Mutating a minibinder against a RidA family protein

A tyrosine set between two prolines marks one end of this site on a RidA family protein from Pseudomonadota. Its loop leads into a strand that pairs with the third strand of a 94-residue minibinder. The structures described here are computational predictions, and the outcomes are calculated from their interfaces rather than measured.

Target sequence: MYTAQIPIDENGDVVAGGIEAQTRQTLDNLKHTLECANVGMDSVLQVMIYVTDRDYLKTVNQVYAEYFEAPYPNRAALVIAGLAREEMLVELVVYAAVP

Starting binder: SIYHIFFPLEKGAPPYAMDEDGSLDEDLAKLPKLPPFNAEDDLERAREIAEENGFEVLSVQRADAVIDNNRGGESPFPPLFEGPVVEVVARRAQ

Computed backbone of the complex, before any changes:
């Protein structure tokens, strides 16, 4: 299972509160998507982390650590020029095992 | 499967490729390196290399990458790779 997760609320709006809030919302959206597929966060195999600024990685890593336990998924972080919306600071592309 | 293929901009560095379960693919490590030419052509050249080697390219972009392990999360060691790349997201054409 492949899913791209972005920092939007239930209305489709990018959440306020900077990188911490956006990372938390993106990971909450991931958790919800996995629950709809009848799996948990322990089904995640790989996380690709896209941020628009290298300075965001510390905060992203701190929030990310709240959502995973060992054995951890493989991951890579990429600092890129921009995301689909100007307000977006982070995006996750996630691969999960589903039955 | 969807692959993330990283072509380092550093001269002489081989590409890294990860399949959707985060495994490094040894066959993809044999892909040609980016030539040591101007950065304006790097996106097109990375796309061409992937296409010539049997991939359908989904996206191509520049990034600064931090690849910190293949699996298992935390590592006491430095990242597997850190530096500027062209990322090609692709799937096998057949």
């Amino acid at each position: 299972m492949y899913t791209a997760q972005i920092p939007i609320d239930e209305n489709g709006d990018v959440v306020a509160g900077g990188i911490e809030a956006q990372t938390r919302q993106t990971l909450d959206n991931l958790k919800h998507t996995l629950e709809c597929a009848n799996v948990g966060m322990d089904s995640v195999l790989q996380v690709m982390i896209y941020v628009t600024d290298r300075d965001y990685l510390k905060t992203v890593n701190q929030v990310y650590a709240e959502y995973f336990e060992a054995p951890y998924p493989n991951r890579a972080a990429l600092v890129i020029a921009g995301l689909a919306r100007e307000e977006m600071l982070v995006e996750l592309v996630v691969y999960a095992a589903v039955p | 499967s969807i692959y993330h293929i990283f072509f380092p901009l550093e001269k002489g560095a081989p590409p890294y490729a990860m399949d959707e379960d985060g495994s490094l693919d040894e066959d993809l490590a044999k892909l040609p390196k980016l030539p040591p030419f101007n950065a304006e052509d790097d996106l097109e050249r990375a796309r061409e290399i992937a296409e010539e080697n049997g991939f359908e390219v989904l996206s191509v972009q520049r990034a600064d990458a931090v690849i910190d392990n293949n699996r298992g999360g935390e590592s006491p060691f430095p990242p597997l790779f850190e530096g500027p790349v062209v990322e090609v997201v692709a799937r096998r054409a057949q």

Each variant is made from the running best, initially the starting binder, and compared with it. Residues belong to the binder unless identified as the target's.

H4F/D64N/G73I is predicted to bind far worse. In the first strand, His4 lay against target Met48 and Tyr95 and hydrogen-bonded to the latter, which a phenylalanine side chain cannot do. That may matter, but the variant has no reliable placement on the target, so its contacts cannot be compared.

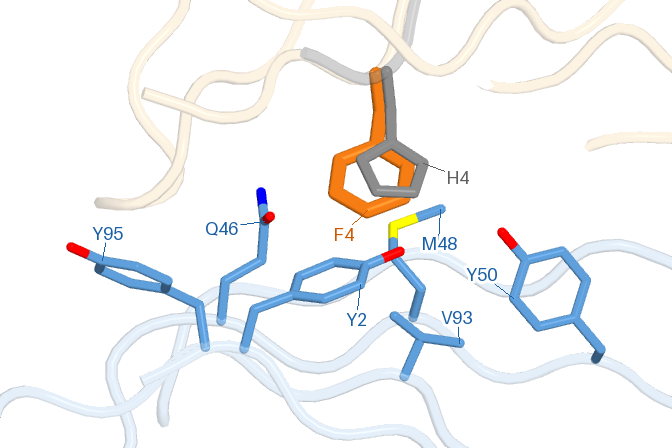
H4F near target Met48 and Tyr95, with the old side chain gray, the new one orange and target residues blue. Each close-up shows one of several predicted models, with close polar atoms joined by dashes; some don't hold up in repeat predictions, and the text doesn't count them.

M18L/D19E/G73S is predicted to bind better and becomes the running best. In the second strand, Leu18 rests against target Gln46, which methionine only grazed, while Glu19 keeps the backbone hydrogen bond to it. Ser73 skims the target's tyrosine loop. His4 gains a hydrogen bond to target Tyr50, and Gly22 loses one to target Asn74. The branched leucine may fit more snugly, though its effect is not isolated.

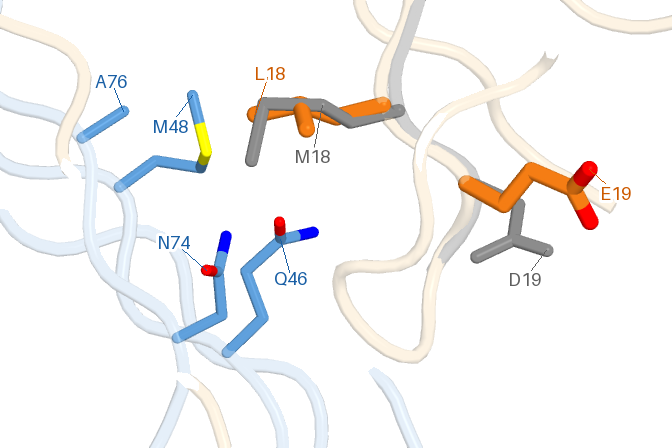
M18L and D19E near target Gln46, Met48 and Asn74.

For L18S/E19S/A63M/G72F, the prediction is much worse binding, with no dependable model of the complex. Serine shortens the side chain that met target Gln46, while bulk arrives at Ala63, beside target Leu78, and Gly72, whose backbone bonded to target Tyr72. Any of these could disturb the fit.

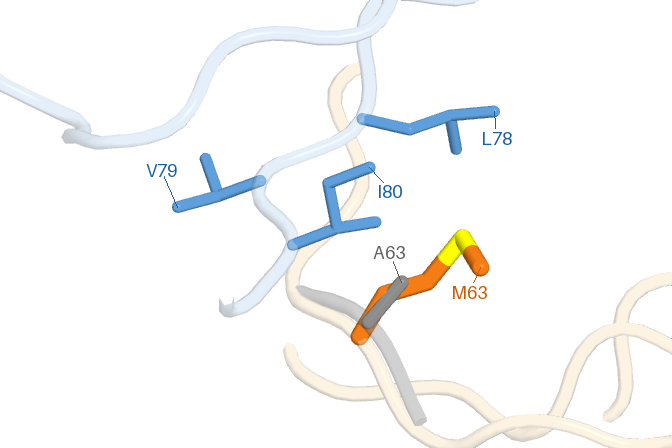
A63M near target Leu78, Val79 and Ile80.

A63L alone is predicted to be very harmful. This third-strand position now reaches target Ile80 as well as Leu78, but Glu87 loses its packing against that leucine and His4 its bond to target Tyr50. The larger side chain seems to gain contact at its neighbours' expense.

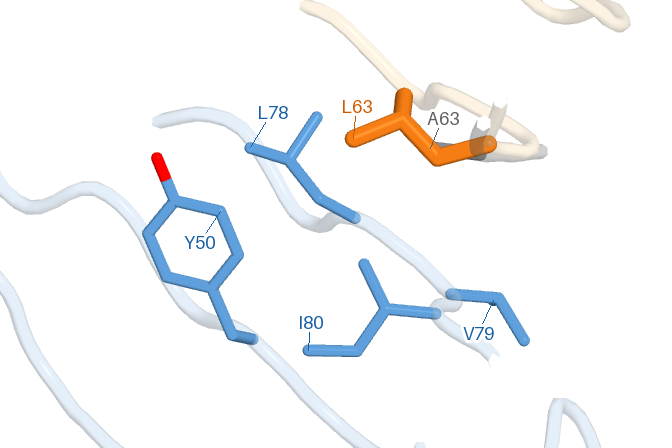
A63L among target Tyr50, Leu78 and Ile80.

P78N is predicted to be very helpful and is carried forward. Neither residue at this loop position touches the target consistently. Elsewhere, the backbones of Gly22 and Asp68 gain hydrogen bonds to target Asn74, and Asn70 bonds to the backbone of target Arg75, although His4 loses its bond to target Tyr50. Removing proline's rigid ring may let the loop settle more favourably.

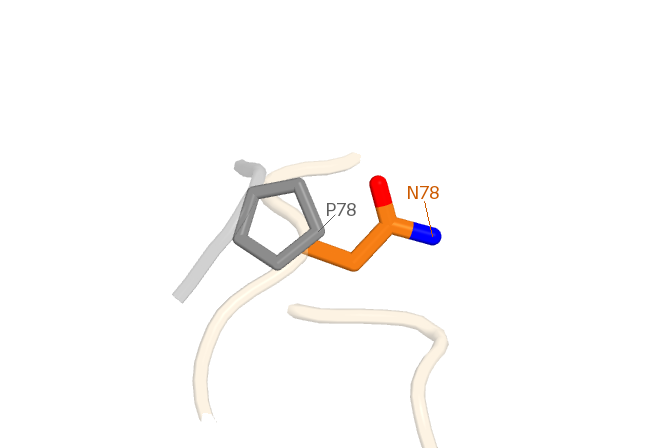
P78N, with no target residue close enough to draw.

E44A is predicted to be harmless but brings no gain, and is not kept. Neither glutamate nor alanine at this helix position has a lasting target contact, so the lost charge probably matters little.

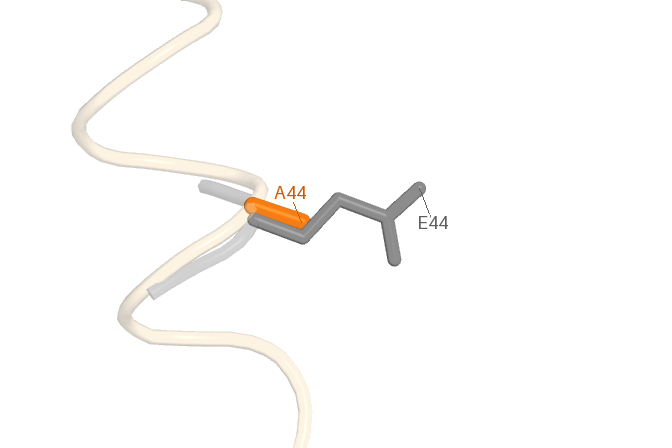
E44A, with no target residue within drawing distance.

Better binding is predicted for F7L/Y16I/D64E/N69D, the new running best. Glu64 retains the packing and backbone pairing with target Val79 and adds a salt bridge to target Arg54. Positions 7 and 16 still lack steady contacts, and position 69 still only brushes target Asn74. The salt bridge is a plausible contributor, but the four mutations cannot be separated.

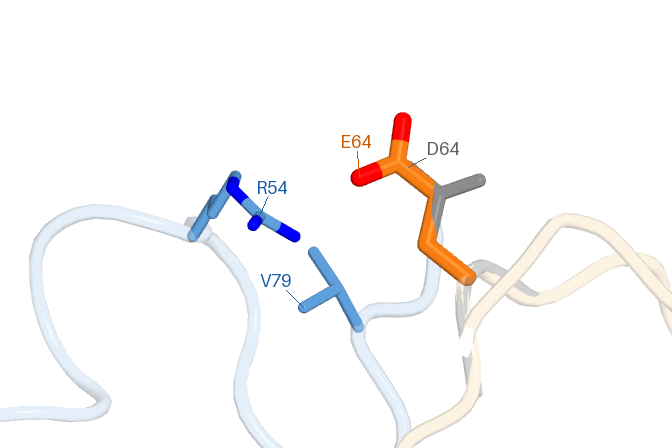
D64E beside target Arg54 and Val79.

N70H/R71I/E87S is predicted to bind far worse. His70 lies against the target loop but lacks asparagine's hydrogen bonds to the backbone of target Pro73 and Arg75. Ile71 hardly reaches target Asn74, which arginine both lay against and bonded through its backbone. In the fourth strand, the short Ser87 gives up glutamate's bond to target Tyr50 and most of its packing.

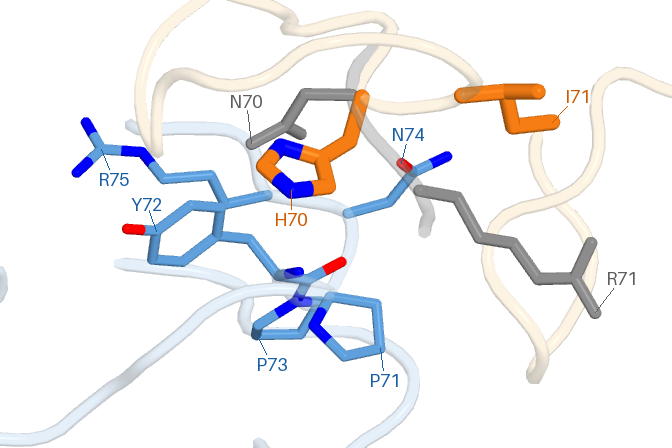
N70H and R71I near target Tyr72, Pro73, Asn74 and Arg75.

A63Y is predicted to be very harmful. The ring spreads across target Tyr50, Leu78 and Ile80, yet Gln61 comes off target Ile80 and Ile2 off target Tyr2 and Tyr95. As with leucine, bulk here appears to disturb the wider interface.

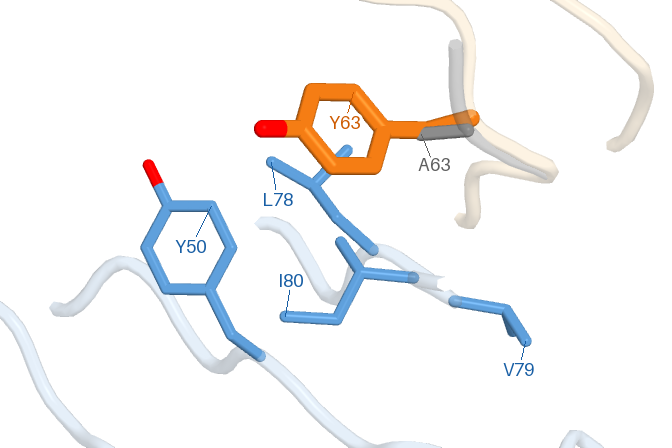
A63Y among target Tyr50, Leu78 and Ile80.

With H4F/L18F/E64D/P76A, predicted binding is much worse. Phe4 stays on target Met48 but loses histidine's packing and hydrogen bond with target Tyr95, and Phe18 moves from target Gln46 to Met48 and Asn74. Asp68 and Asn70 also lose hydrogen bonds. Ala76 still meets target Tyr72, and Asp64 keeps the bridge to target Arg54, so that bridge does not require glutamate's length.

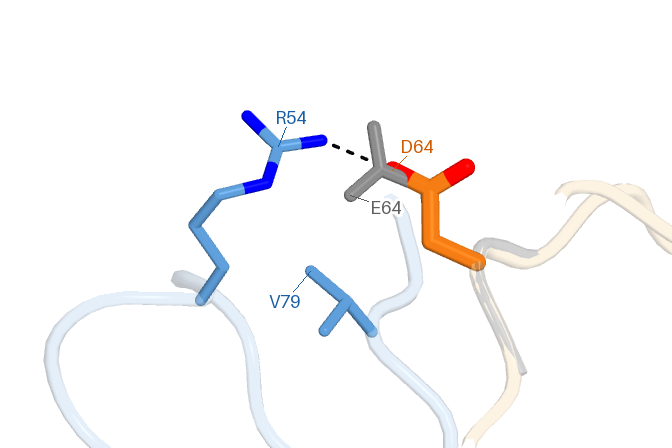
E64D beside target Arg54 and Val79.

F6L/D21E/A65N is also predicted to bind far worse. Phe6 spanned target Met48 and Leu78, whereas the smaller leucine reaches only the latter. Asn65 now presses on target Leu78, and Glu21 has no stable contact. The binder shifts, gaining some hydrogen bonds but losing packing against target Gln46, Val79 and Ile80.

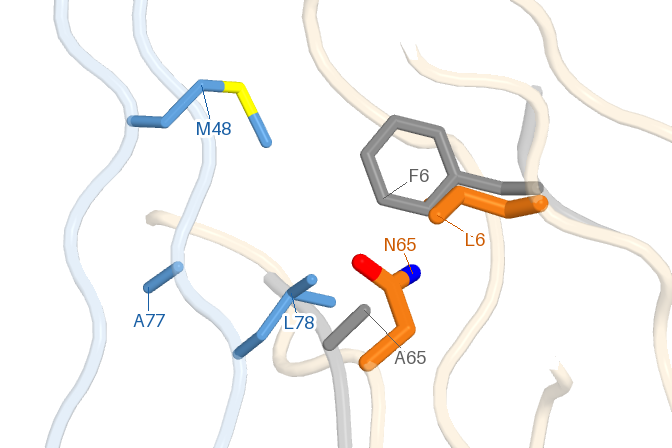
F6L and A65N near target Met48, Ala77 and Leu78.

V66L is predicted to be neutral, leaving the running best unchanged. Backbone pairing with target Ala77 persists, leucine reaches target Leu57, and Glu82 gains a salt bridge to target Arg54. The contacts do not explain why these additions bring no benefit.

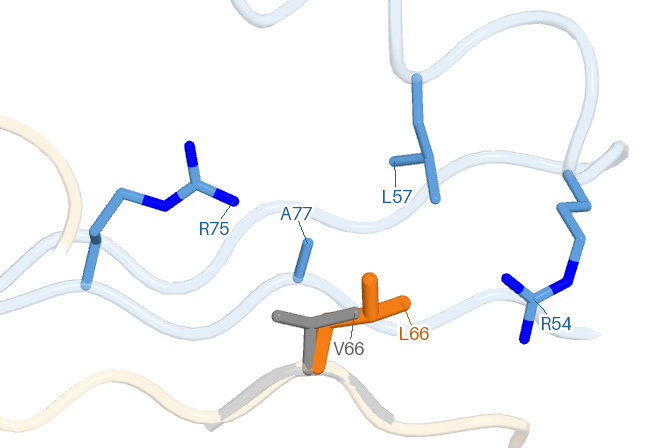
V66L near target Arg54, Leu57 and Ala77.

Much worse binding is predicted for Q61D/A63R/F77N. Asp61 no longer reaches target Ile80, and Arg63 puts a long, charged side chain against hydrophobic target Leu78 and Ile80. In the loop, Phe77 covered target Asn61, Tyr64, Ala65 and Arg75, while asparagine merely grazes the arginine. Asn70 also loses its bonds to the target backbone, so several causes are possible.

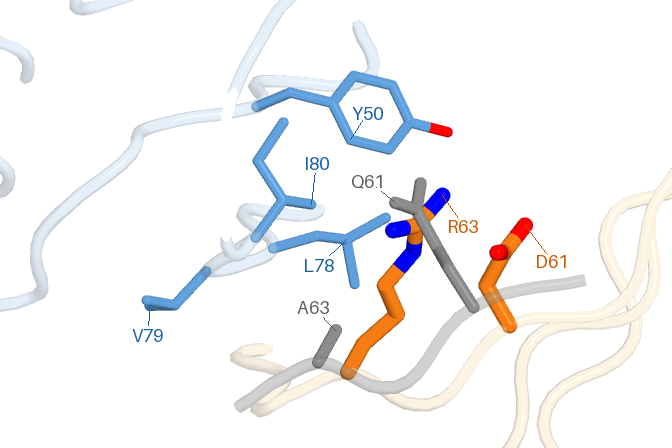
A63R and Q61D near target Leu78, Val79 and Ile80.

D21Y/G22Y/R62M/R71L is predicted to be very harmful. Neither tyrosine finds a steady partner, and Met62 remains peripheral. Target Asn74 loses its bonds from Gly22 and Asp68 and its packing with Arg71, though Leu71 preserves the backbone bond. Glycine may permit a loop shape that larger residues resist.

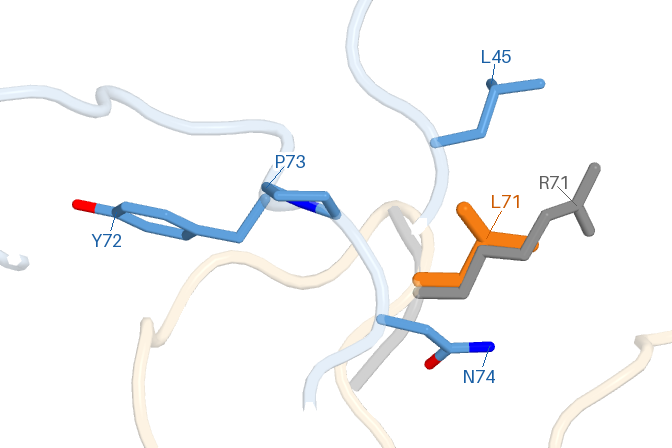
R71L near target Leu45, Tyr72 and Asn74.

E20D/R62F/E87L is predicted to bind worse. Asp20 adds contacts with target Tyr2 and Gln46, and Phe62 makes only glancing contact. Leu87 still lies on target Tyr50 but cannot hydrogen-bond to it, and leaves target Leu78. His4 also loses its bond to target Tyr95, and Leu18 and Gln61 lose their packing. The losses apparently outweigh the gains.

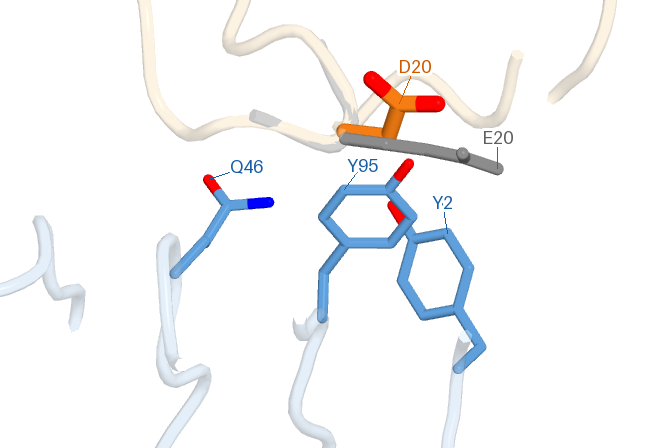
E20D near target Tyr2, Gln46 and Tyr95.

For E19T/E20N/G22N/R62E, binding is predicted to be far worse. Positions 19, 20 and 62 keep much the same contacts, but Asn22 drops glycine's backbone bond to target Asn74, and contacts from Asp68, Asn70 and Arg71 go too. The resemblance to the Tyr22 variant suggests that glycine supports this network, though neither variant isolates it.

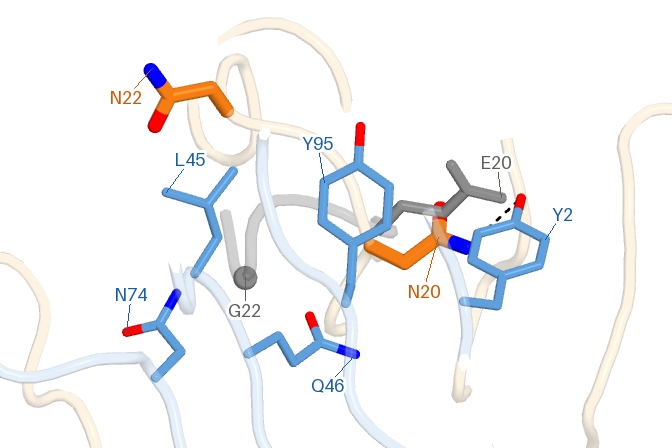
E20N and G22N near target Gln46, Asn74 and Tyr95.

D21V/E64W/N70T is predicted to be harmful. Val21 gains packing with target Leu45, and Thr70 preserves asparagine's hydrogen bonds while adding one to target Asn74. Trp64, however, lies against target Arg54 with no charge to pair with it, and Ile2, Phe6 and Leu18 each lose packing, which may cancel the gains and more.

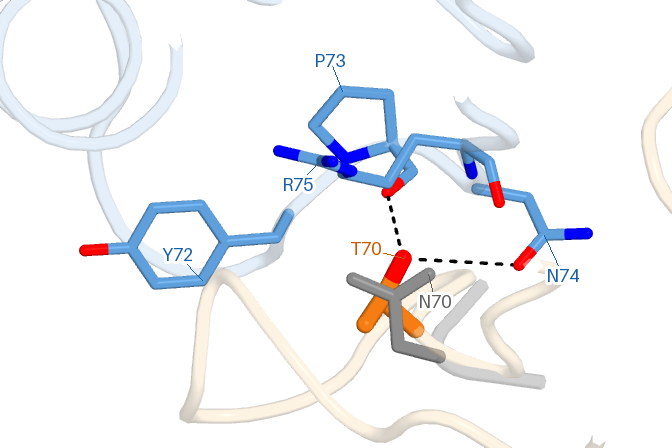
N70T near target Pro73, Asn74 and Arg75.

F6Q/D68R/S73N is predicted to bind far worse, and its position on the target is uncertain. Asp68 formed a salt bridge with target Arg75, so arginine would bring like charges together. Glutamine also removes the aromatic ring that covered target Met48 and Leu78. Either could contribute.

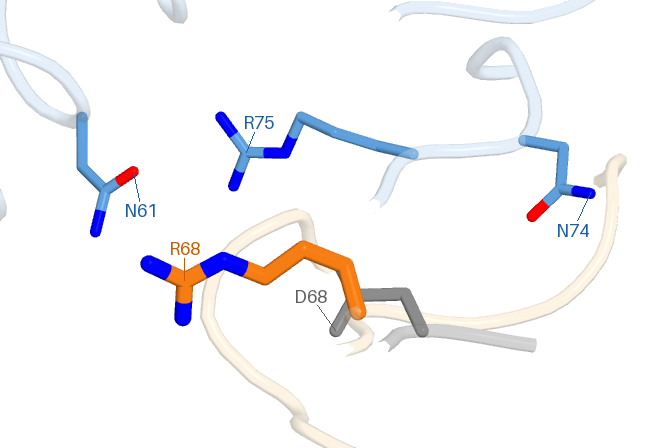
D68R near target Asn61, Asn74 and Arg75.

A65P is predicted to be very harmful, yielding no trustworthy bound arrangement. Ala65 has little contact itself, but sits between Glu64 and Val66, whose backbones pair with target Val79 and Ala77. Proline lacks an amide hydrogen and restricts the backbone, so it probably distorts this strand.

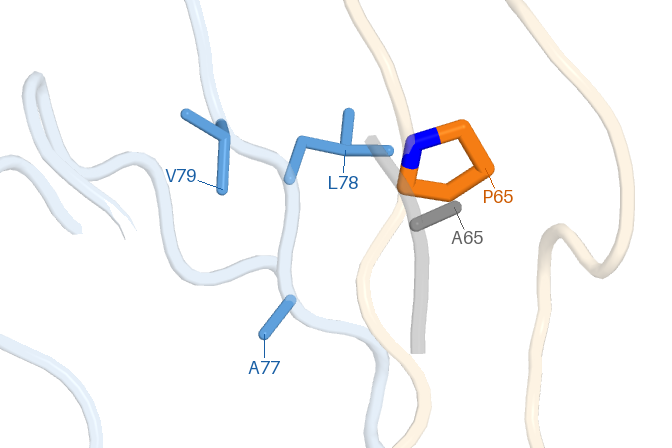
A65P beside target Ala77, Leu78 and Val79.

The best design overall carries F7L/Y16I/M18L/D19E/D64E/N69D/G73S/P78N. It is predicted to bind far better than the start, and its interface is modelled with confidence.

Final binder: SIYHIFLPLEKGAPPIALEEDGSLDEDLAKLPKLPPFNAEDDLERAREIAEENGFEVLSVQRAEAVIDDNRGSESPFNPLFEGPVVEVVARRAQ

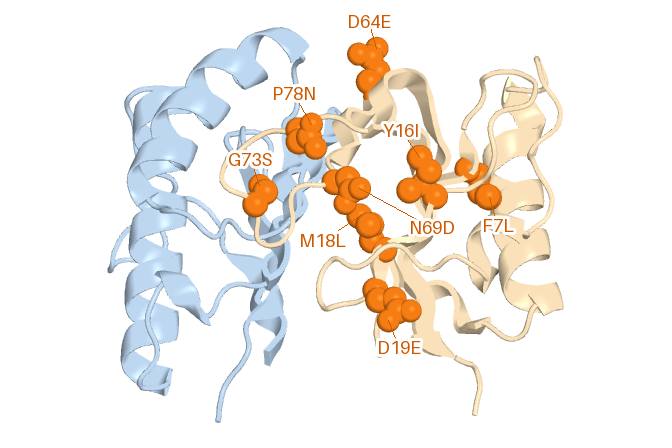
The final complex, with the target pale blue, the binder pale orange and side chains that differ from the start as orange spheres.

Against this target, the predictions favour an unbroken binder strand whose positions 64, 66 and 68 pair with the backbone of target Val79, Ala77 and Arg75, with acidic side chains at 64 and 68 facing target Arg54 and Arg75. Beside target Leu78, they prefer a small alanine at 63. Across the target sheet, they favour hydrophobic Ile2, Phe6 and Leu18, together with residues that both pack and hydrogen-bond: His4 for target Tyr95 and Glu87 for target Tyr50.

In the loops, the favoured pattern surrounds target Asn74 with backbone hydrogen bonds, with glycine at 22, a compact polar residue at 70 and arginine at 71. It also places aromatic Phe77 against the target helix and has asparagine rather than proline at 78, a position that helps without steady contact. The clearest things to avoid are bulk at 63 and proline at 65. The combined variants also argue, less directly, against replacing Gly22, reversing the charge at 68, or giving up hydrogen bonds for extra packing.